Nanobody substitutions against a Pseudomonas filamentous hemagglutinin domain

The site on this target, a filamentous hemagglutinin N-terminal domain-containing protein from Pseudomonas, mixes hydrophobic strand residues with polar loops and exposed backbone. A binder has to cover the oily surface while satisfying the polar groups that it cuts off from water. All structures and binding changes here were computed, and none was observed in an experiment.

Target sequence: GSGLSHNKFSDYNVGQQGVILNNATGRTQETQLGGIILGNPNLGGRAANVILNEVNGGSPSQLKGYTEVAGQSAHVIVANPYGVSCNGCGFINTPKATLTTGKPVVRV

Starting nanobody (VHH) sequence: QLQLVESGGGLVQAGGSLRLSCTASGSAYEMGWFRQGPGKEREFVAVINVDGGTTYYVDSVKGRFTISRDNAKNTLYLQMNSLKSEDTAVYYCAASESPGMAYNYWGKGTRVTVSS

This is the structural model for those sequences.
């Protein structure tokens, strides 16, 4: 779409196995964490520049492993007003990662 | 929150067959199989899309293993034929709930041992 992939979660956590955010527009994509994955059809042929993970369920986010952006590199934002903790966390294929308790404001 | 439970592992002689199953506690989007052999890192085996129409396999299992799924039962399968000692591993089921994430849920694994 518009270069922003805006995801809304009640709870968002990353275990030691990691998570993969699917920003791949091809039929398949190789990843470090998960081998081959299938591309994300919701991208409409255009990968995001920013992946915003907005968390609103009242629990803090616990990041204990790697977050990988599959496909085109993108800025990853984890926004949880109840807190975000990093204990052994990391990021793969992102130019910038933002962990914030701020409420995101999305402007067109 | 998806829970994934594998079954069907066991001891089999080389050249034999096994079928693994993985039952999910709810609907899954993309599902896949991974394995971890003794002293090795976990490796990708196969992936299948939500409707079963698209599959991919690691080269070492092509032609021998078949991934499939039954969405009415929330169950993923791996049919393993022509088994080799190199296929000995703990096999893990993995799944996502949405196209925006991949392999964000994992089972505890089922052990497969291939003896000569």

Numbering is sequential along each chain and follows no antibody scheme. Every substitution was made in the binder, on the best sequence so far, called the working design.

The first variant was N49F+G100L. N49 had rested against target L38, and G100 had shared a backbone hydrogen bond with target N22. Computed binding went down. F49 spread across target I36, I37 and L38, while L100 kept the bond and reached target N7 and F9. Binder Y103 lost its hydrogen bond to target I36, so the added bulk may have shifted neighboring residues.

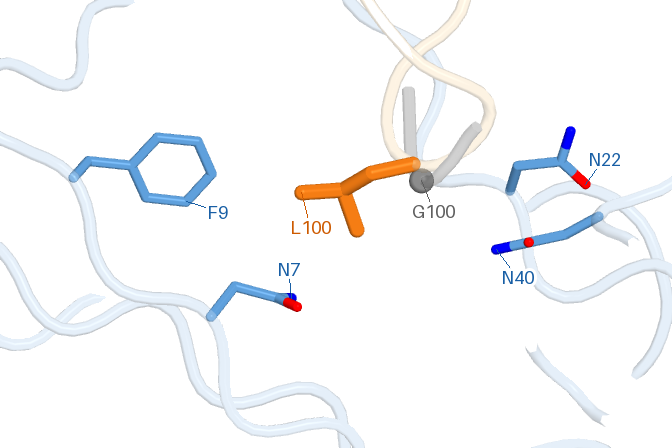
G100L is shown with the old residue in gray, the new side chain in orange, and target N7, F9, N22 and N40 in blue. In every panel, a dashed line is a polar contact in that particular model; the description keeps to bonds found in a majority of the models.

N49F alone replaced the same asparagine beside target L38. Computed binding was about level, and the start remained the working design. The ring met target T28, I37 and L38, but binder E30 and V47 lost their hold on that leucine, suggesting an even trade.

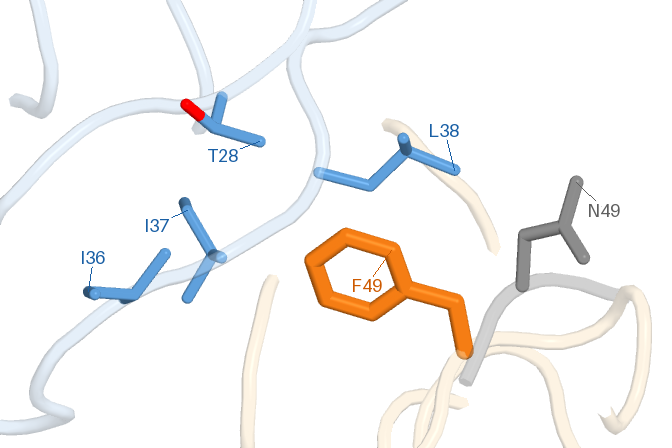
N49F is shown with target T28, I36, I37 and L38.

P99M replaced a proline that lay against target P41 and hydrogen-bonded through its backbone to target N22 and N40. The variant was expected to be a much weaker binder. Methionine only grazed target N22, N40 and N42, and those bonds were gone. Proline's rigidity probably held the backbone in position to form them.

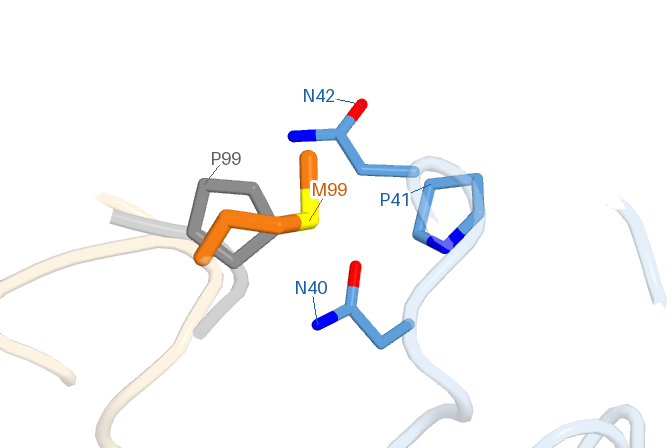
P99M is shown with target N40, P41 and N42.

E30I+M101I changed a glutamate that contacted target L38 and hydrogen-bonded to its backbone, and a methionine lying on target F9, V19 and L21. Computed binding fell. I30 scarcely reached target L38, while I101 touched target F9 and L21. Isoleucine cannot replace the glutamate's hydrogen bond, a plausible cost, though binder Y103 also lost contacts.

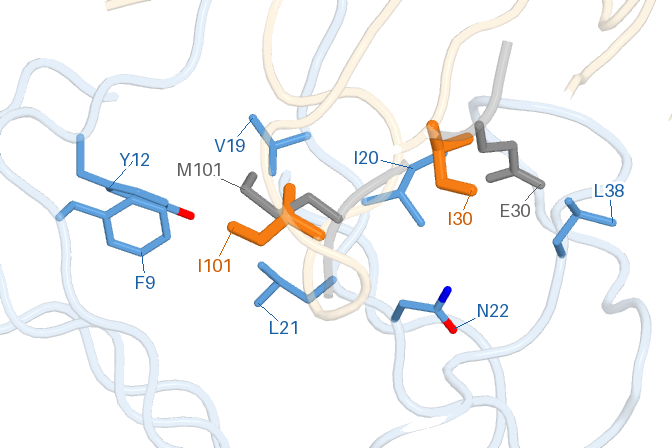
E30I+M101I is shown with target F9, V19, L21 and L38.

M101I was then made alone, at the methionine on target F9, V19 and L21. Computed binding went up, and this became the working design. Isoleucine kept those partners and added target Y12. Its branched, less flexible side chain probably suited this hydrophobic patch. The comparison pointed to E30I as the liability in the preceding pair.

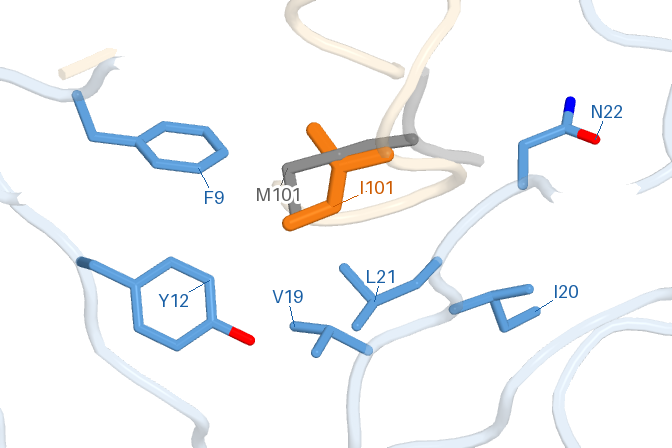
M101I is shown with target F9, Y12, V19 and L21.

Y56I+A102W altered a tyrosine on target T28 and L38, and an alanine that touched target I20 and I37 and paired with the backbone of the former. Computed binding dropped sharply. The binder could not be placed reliably, leaving the new contacts unknown. Tryptophan may have been too large for the space between paired backbones, but neither substitution was isolated.

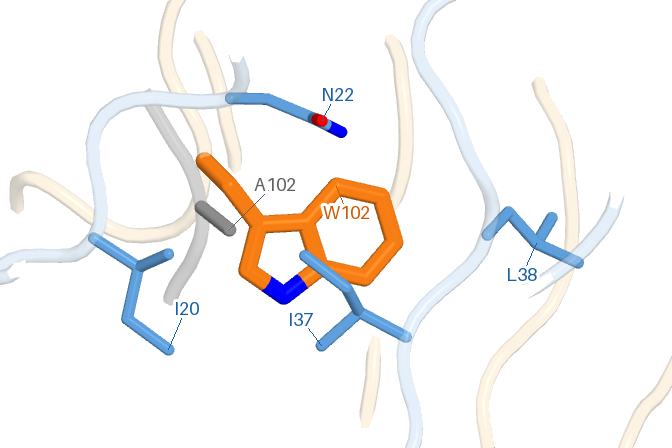
A102W is shown with target I20, N22, I37 and L38.

Y103M exchanged a tyrosine that lay on target G34 and I37 and hydrogen-bonded to the backbone of target I36. A far weaker binder was expected. Methionine found no lasting partner, and binder P99 lost its bond to target N22. A flexible chain was apparently a poor replacement for a flat ring here.

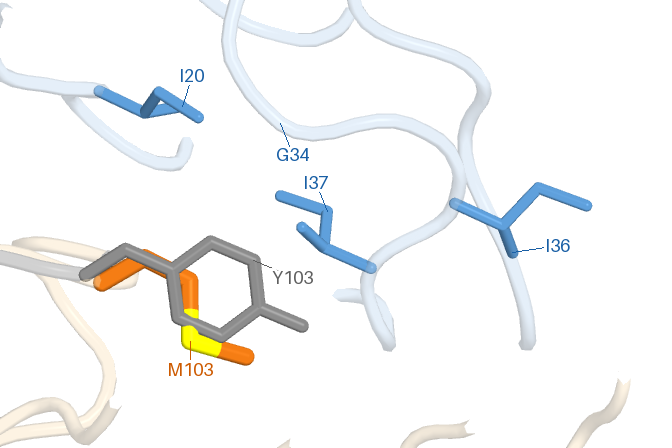
Y103M is shown with target I20, G34, I36 and I37.

V47G removed a side chain that touched target L38. Computed binding went down steeply, and no dependable bound arrangement emerged. Glycine may have left a cavity beside the leucine or loosened the nanobody's framework.

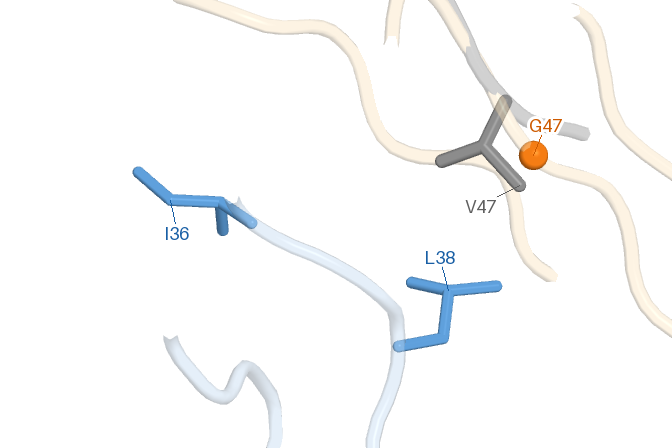
V47G is shown with target I36 and L38.

G100A added a methyl group to the residue paired with the backbone of target N22. Computed binding hardly moved, so glycine stayed. Alanine made the same hydrogen bond and nothing new, consistent with a position that works mainly through its backbone.

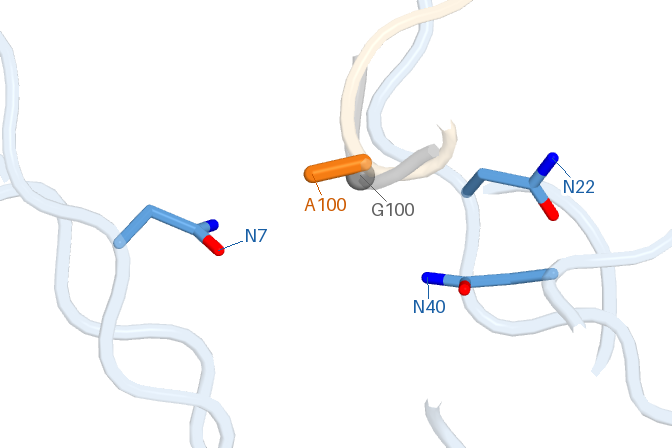
G100A is shown with target N7, N22 and N40.

I48R replaced an isoleucine that only brushed target L38. This was expected to be a weaker binder. Arginine made no persistent target contact, and the shifts elsewhere offered no clear explanation. A charge may have disturbed the nanobody's own packing.

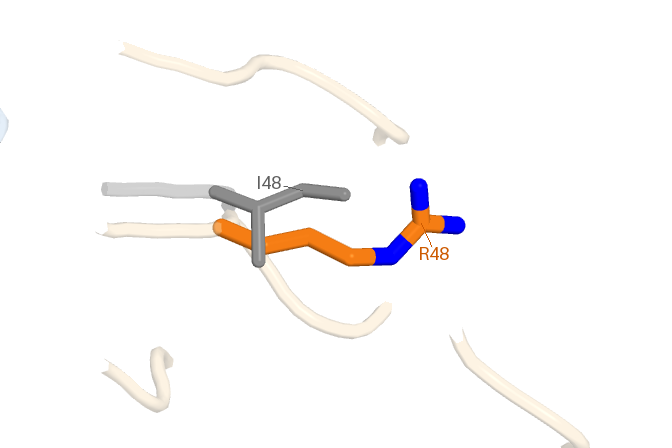
I48R is shown, with no target residue near enough to draw.

N49L changed an asparagine that by now had only marginal contact with target L38. Computed binding fell a long way. The new leucine settled against that residue, but binder Y103 lost its contact with target G34 and its bond to target I36. Since phenylalanine had been tolerated earlier, shape or context seemed a likelier cause than size or hydrophobicity.

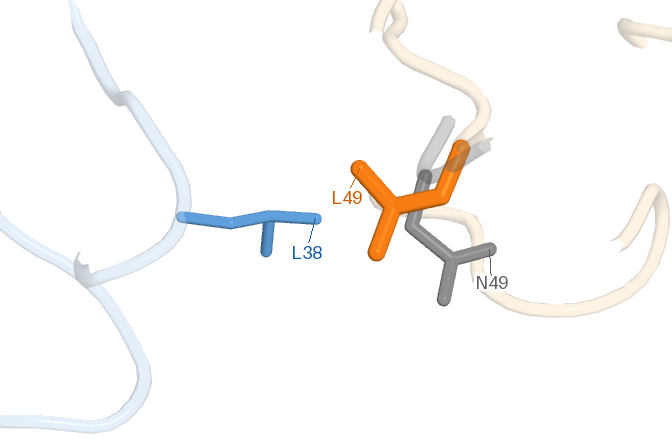
N49L is shown with target L38.

E30Y+S98T replaced a glutamate then skimming target I37 and L38, and a serine with no steady partner. Computed binding went down. Y30 lay on target L38 and hydrogen-bonded to the backbone of target G39, while T98 remained unengaged. Binder Y56 and P99 lost packing contacts, which may have outweighed those gains.

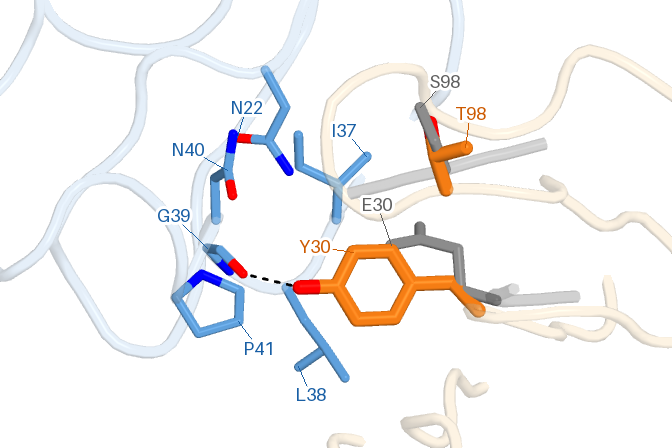
E30Y+S98T is shown with target N22, I37, L38 and G39.

E30R+I101M changed the same glutamate and returned methionine to the position covering target F9, Y12, V19 and L21. Computed binding was essentially unchanged, and neither substitution was kept. R30 touched target L38 and hydrogen-bonded to the backbones of target L38 and G39, while M101 reached only target V19 and L21. Arginine may have offset the loss of isoleucine.

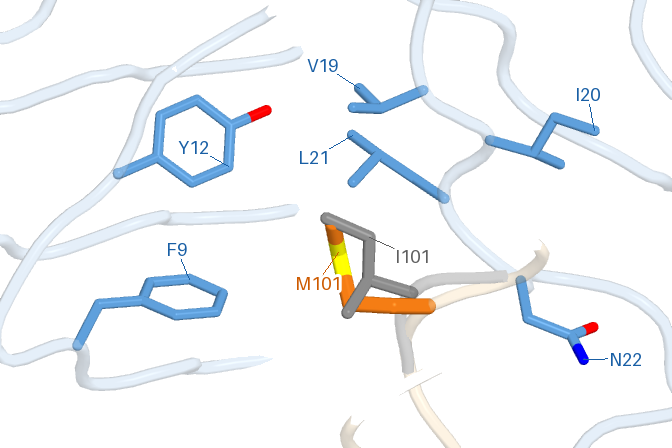
I101M is shown with target F9, Y12, V19 and L21.

N104Q lengthened an amide side chain that grazed target V19. The variant was expected to be a stronger binder and became the working design, with I101 retained. Glutamine made only glancing contact with target F9, so the contacts did not explain the gain.

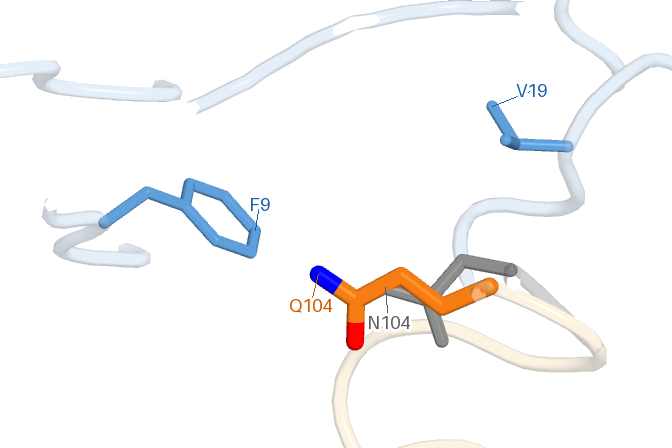
N104Q is shown with target F9 and V19.

N49V+I101L replaced the asparagine at the edge of target L38 and the isoleucine on target F9, V19 and L21. Computed binding went down markedly. V49 stayed peripheral, L101 lacked the contact with target V19, and binder E30 let go of target L38. Altered branching at either position could have spoiled the fit.

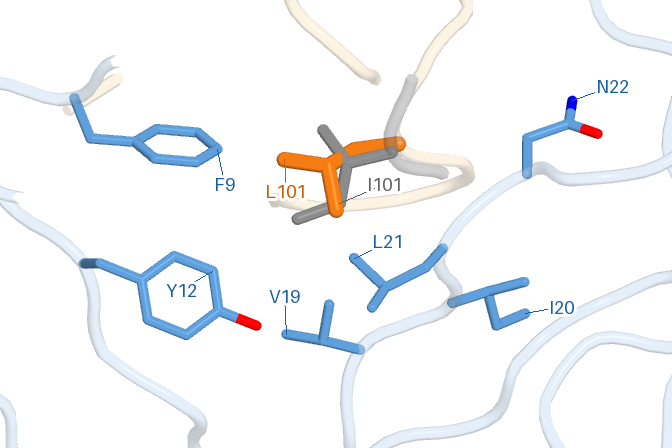
I101L is shown with target F9, Y12, V19 and L21.

Y29Q exchanged a tyrosine that lightly touched target P41. Computed binding held steady, and tyrosine was retained. Glutamine had no consistent target contact, suggesting that this position contributed little.

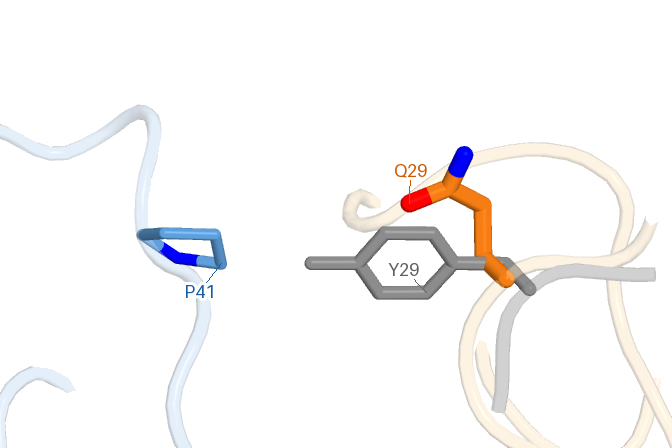
Y29Q is shown with target P41.

E30W replaced the glutamate, which in this working design contacted target L38 and hydrogen-bonded to its backbone. The result was expected to be a weaker binder. Tryptophan covered target L38, G39 and P41 without that bond, and binder P99 lost its bond to target N40. The extra covered surface probably did not repay the lost polar interactions.

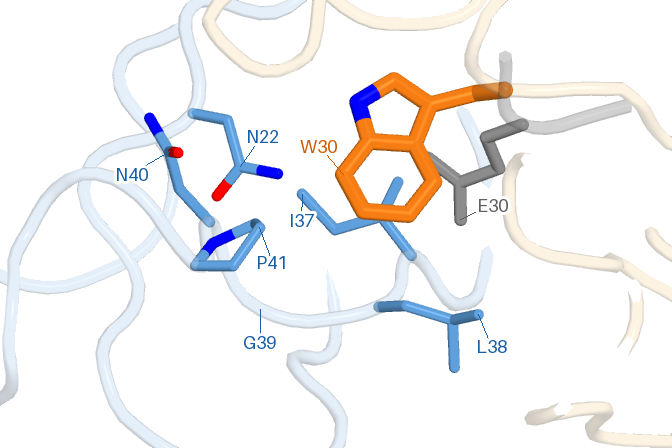
E30W is shown with target L38, G39, N40 and P41.

T54D+Y103H changed a threonine on target L38 and the tyrosine that touched target G34 and I37 and bonded to the backbone of target I36. Computed binding rose, and both were carried forward. D54 formed a salt bridge with target R27, which also hydrogen-bonded to the backbone of binder T55. H103 lay on target I20 and G34, without tyrosine's hydrogen bond. Charge pairing and a retained flat ring could explain the result, but the two contributions were not separated.

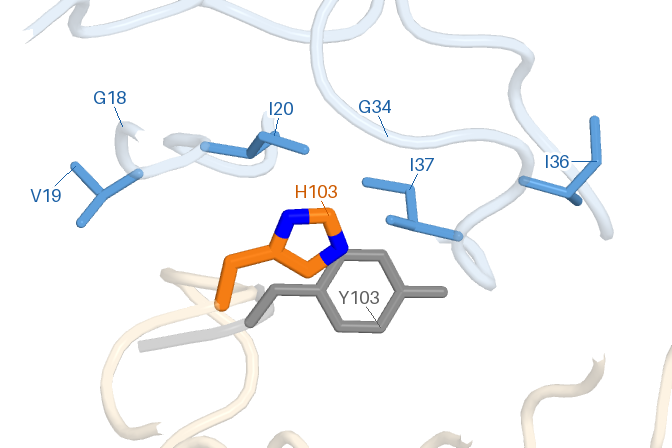
Y103H is shown with target I20, G34, I36 and I37.

The best design overall carried T54D+M101I+Y103H+N104Q. It was expected to be a much stronger binder than the start, and its interface was predicted with confidence.

Final sequence: QLQLVESGGGLVQAGGSLRLSCTASGSAYEMGWFRQGPGKEREFVAVINVDGGDTYYVDSVKGRFTISRDNAKNTLYLQMNSLKSEDTAVYYCAASESPGIAHQYWGKGTRVTVSS

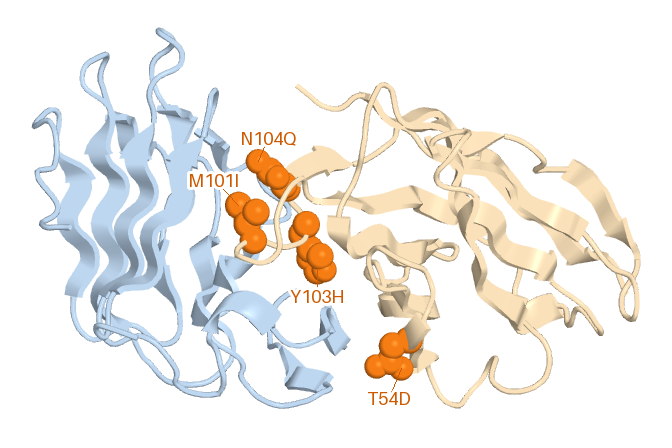
The final complex is shown with the target in pale blue, the binder in pale orange, and side chains that differ from the start as orange spheres.

The predictions favor a binder whose residues 99 to 103 follow the target backbone closely. That means proline at 99 beside target N40, glycine or alanine at 100 paired with target N22, and probably a small residue at 102 paired with target I20. Isoleucine is preferred at 101 for the patch of target F9, Y12, V19 and L21, and a flat ring at 103 over target G34.

Around that loop, the predictions favor valine at 47 against target L38, and a side chain at 30, glutamate or possibly arginine, that hydrogen-bonds to that leucine's backbone. Aspartate at 54, facing target R27, is favored together with histidine at 103, and glutamine at 104 is favored for unclear reasons. Binder F44 and Y56 cover target I36, though neither was varied alone.

The substitutions to avoid on this evidence are P99M, Y103M, V47G, N49L, I48R, E30W and the pair Y56I+A102W. Added hydrophobic bulk brought no predicted gain where its new contacts came at the expense of existing hydrogen bonds.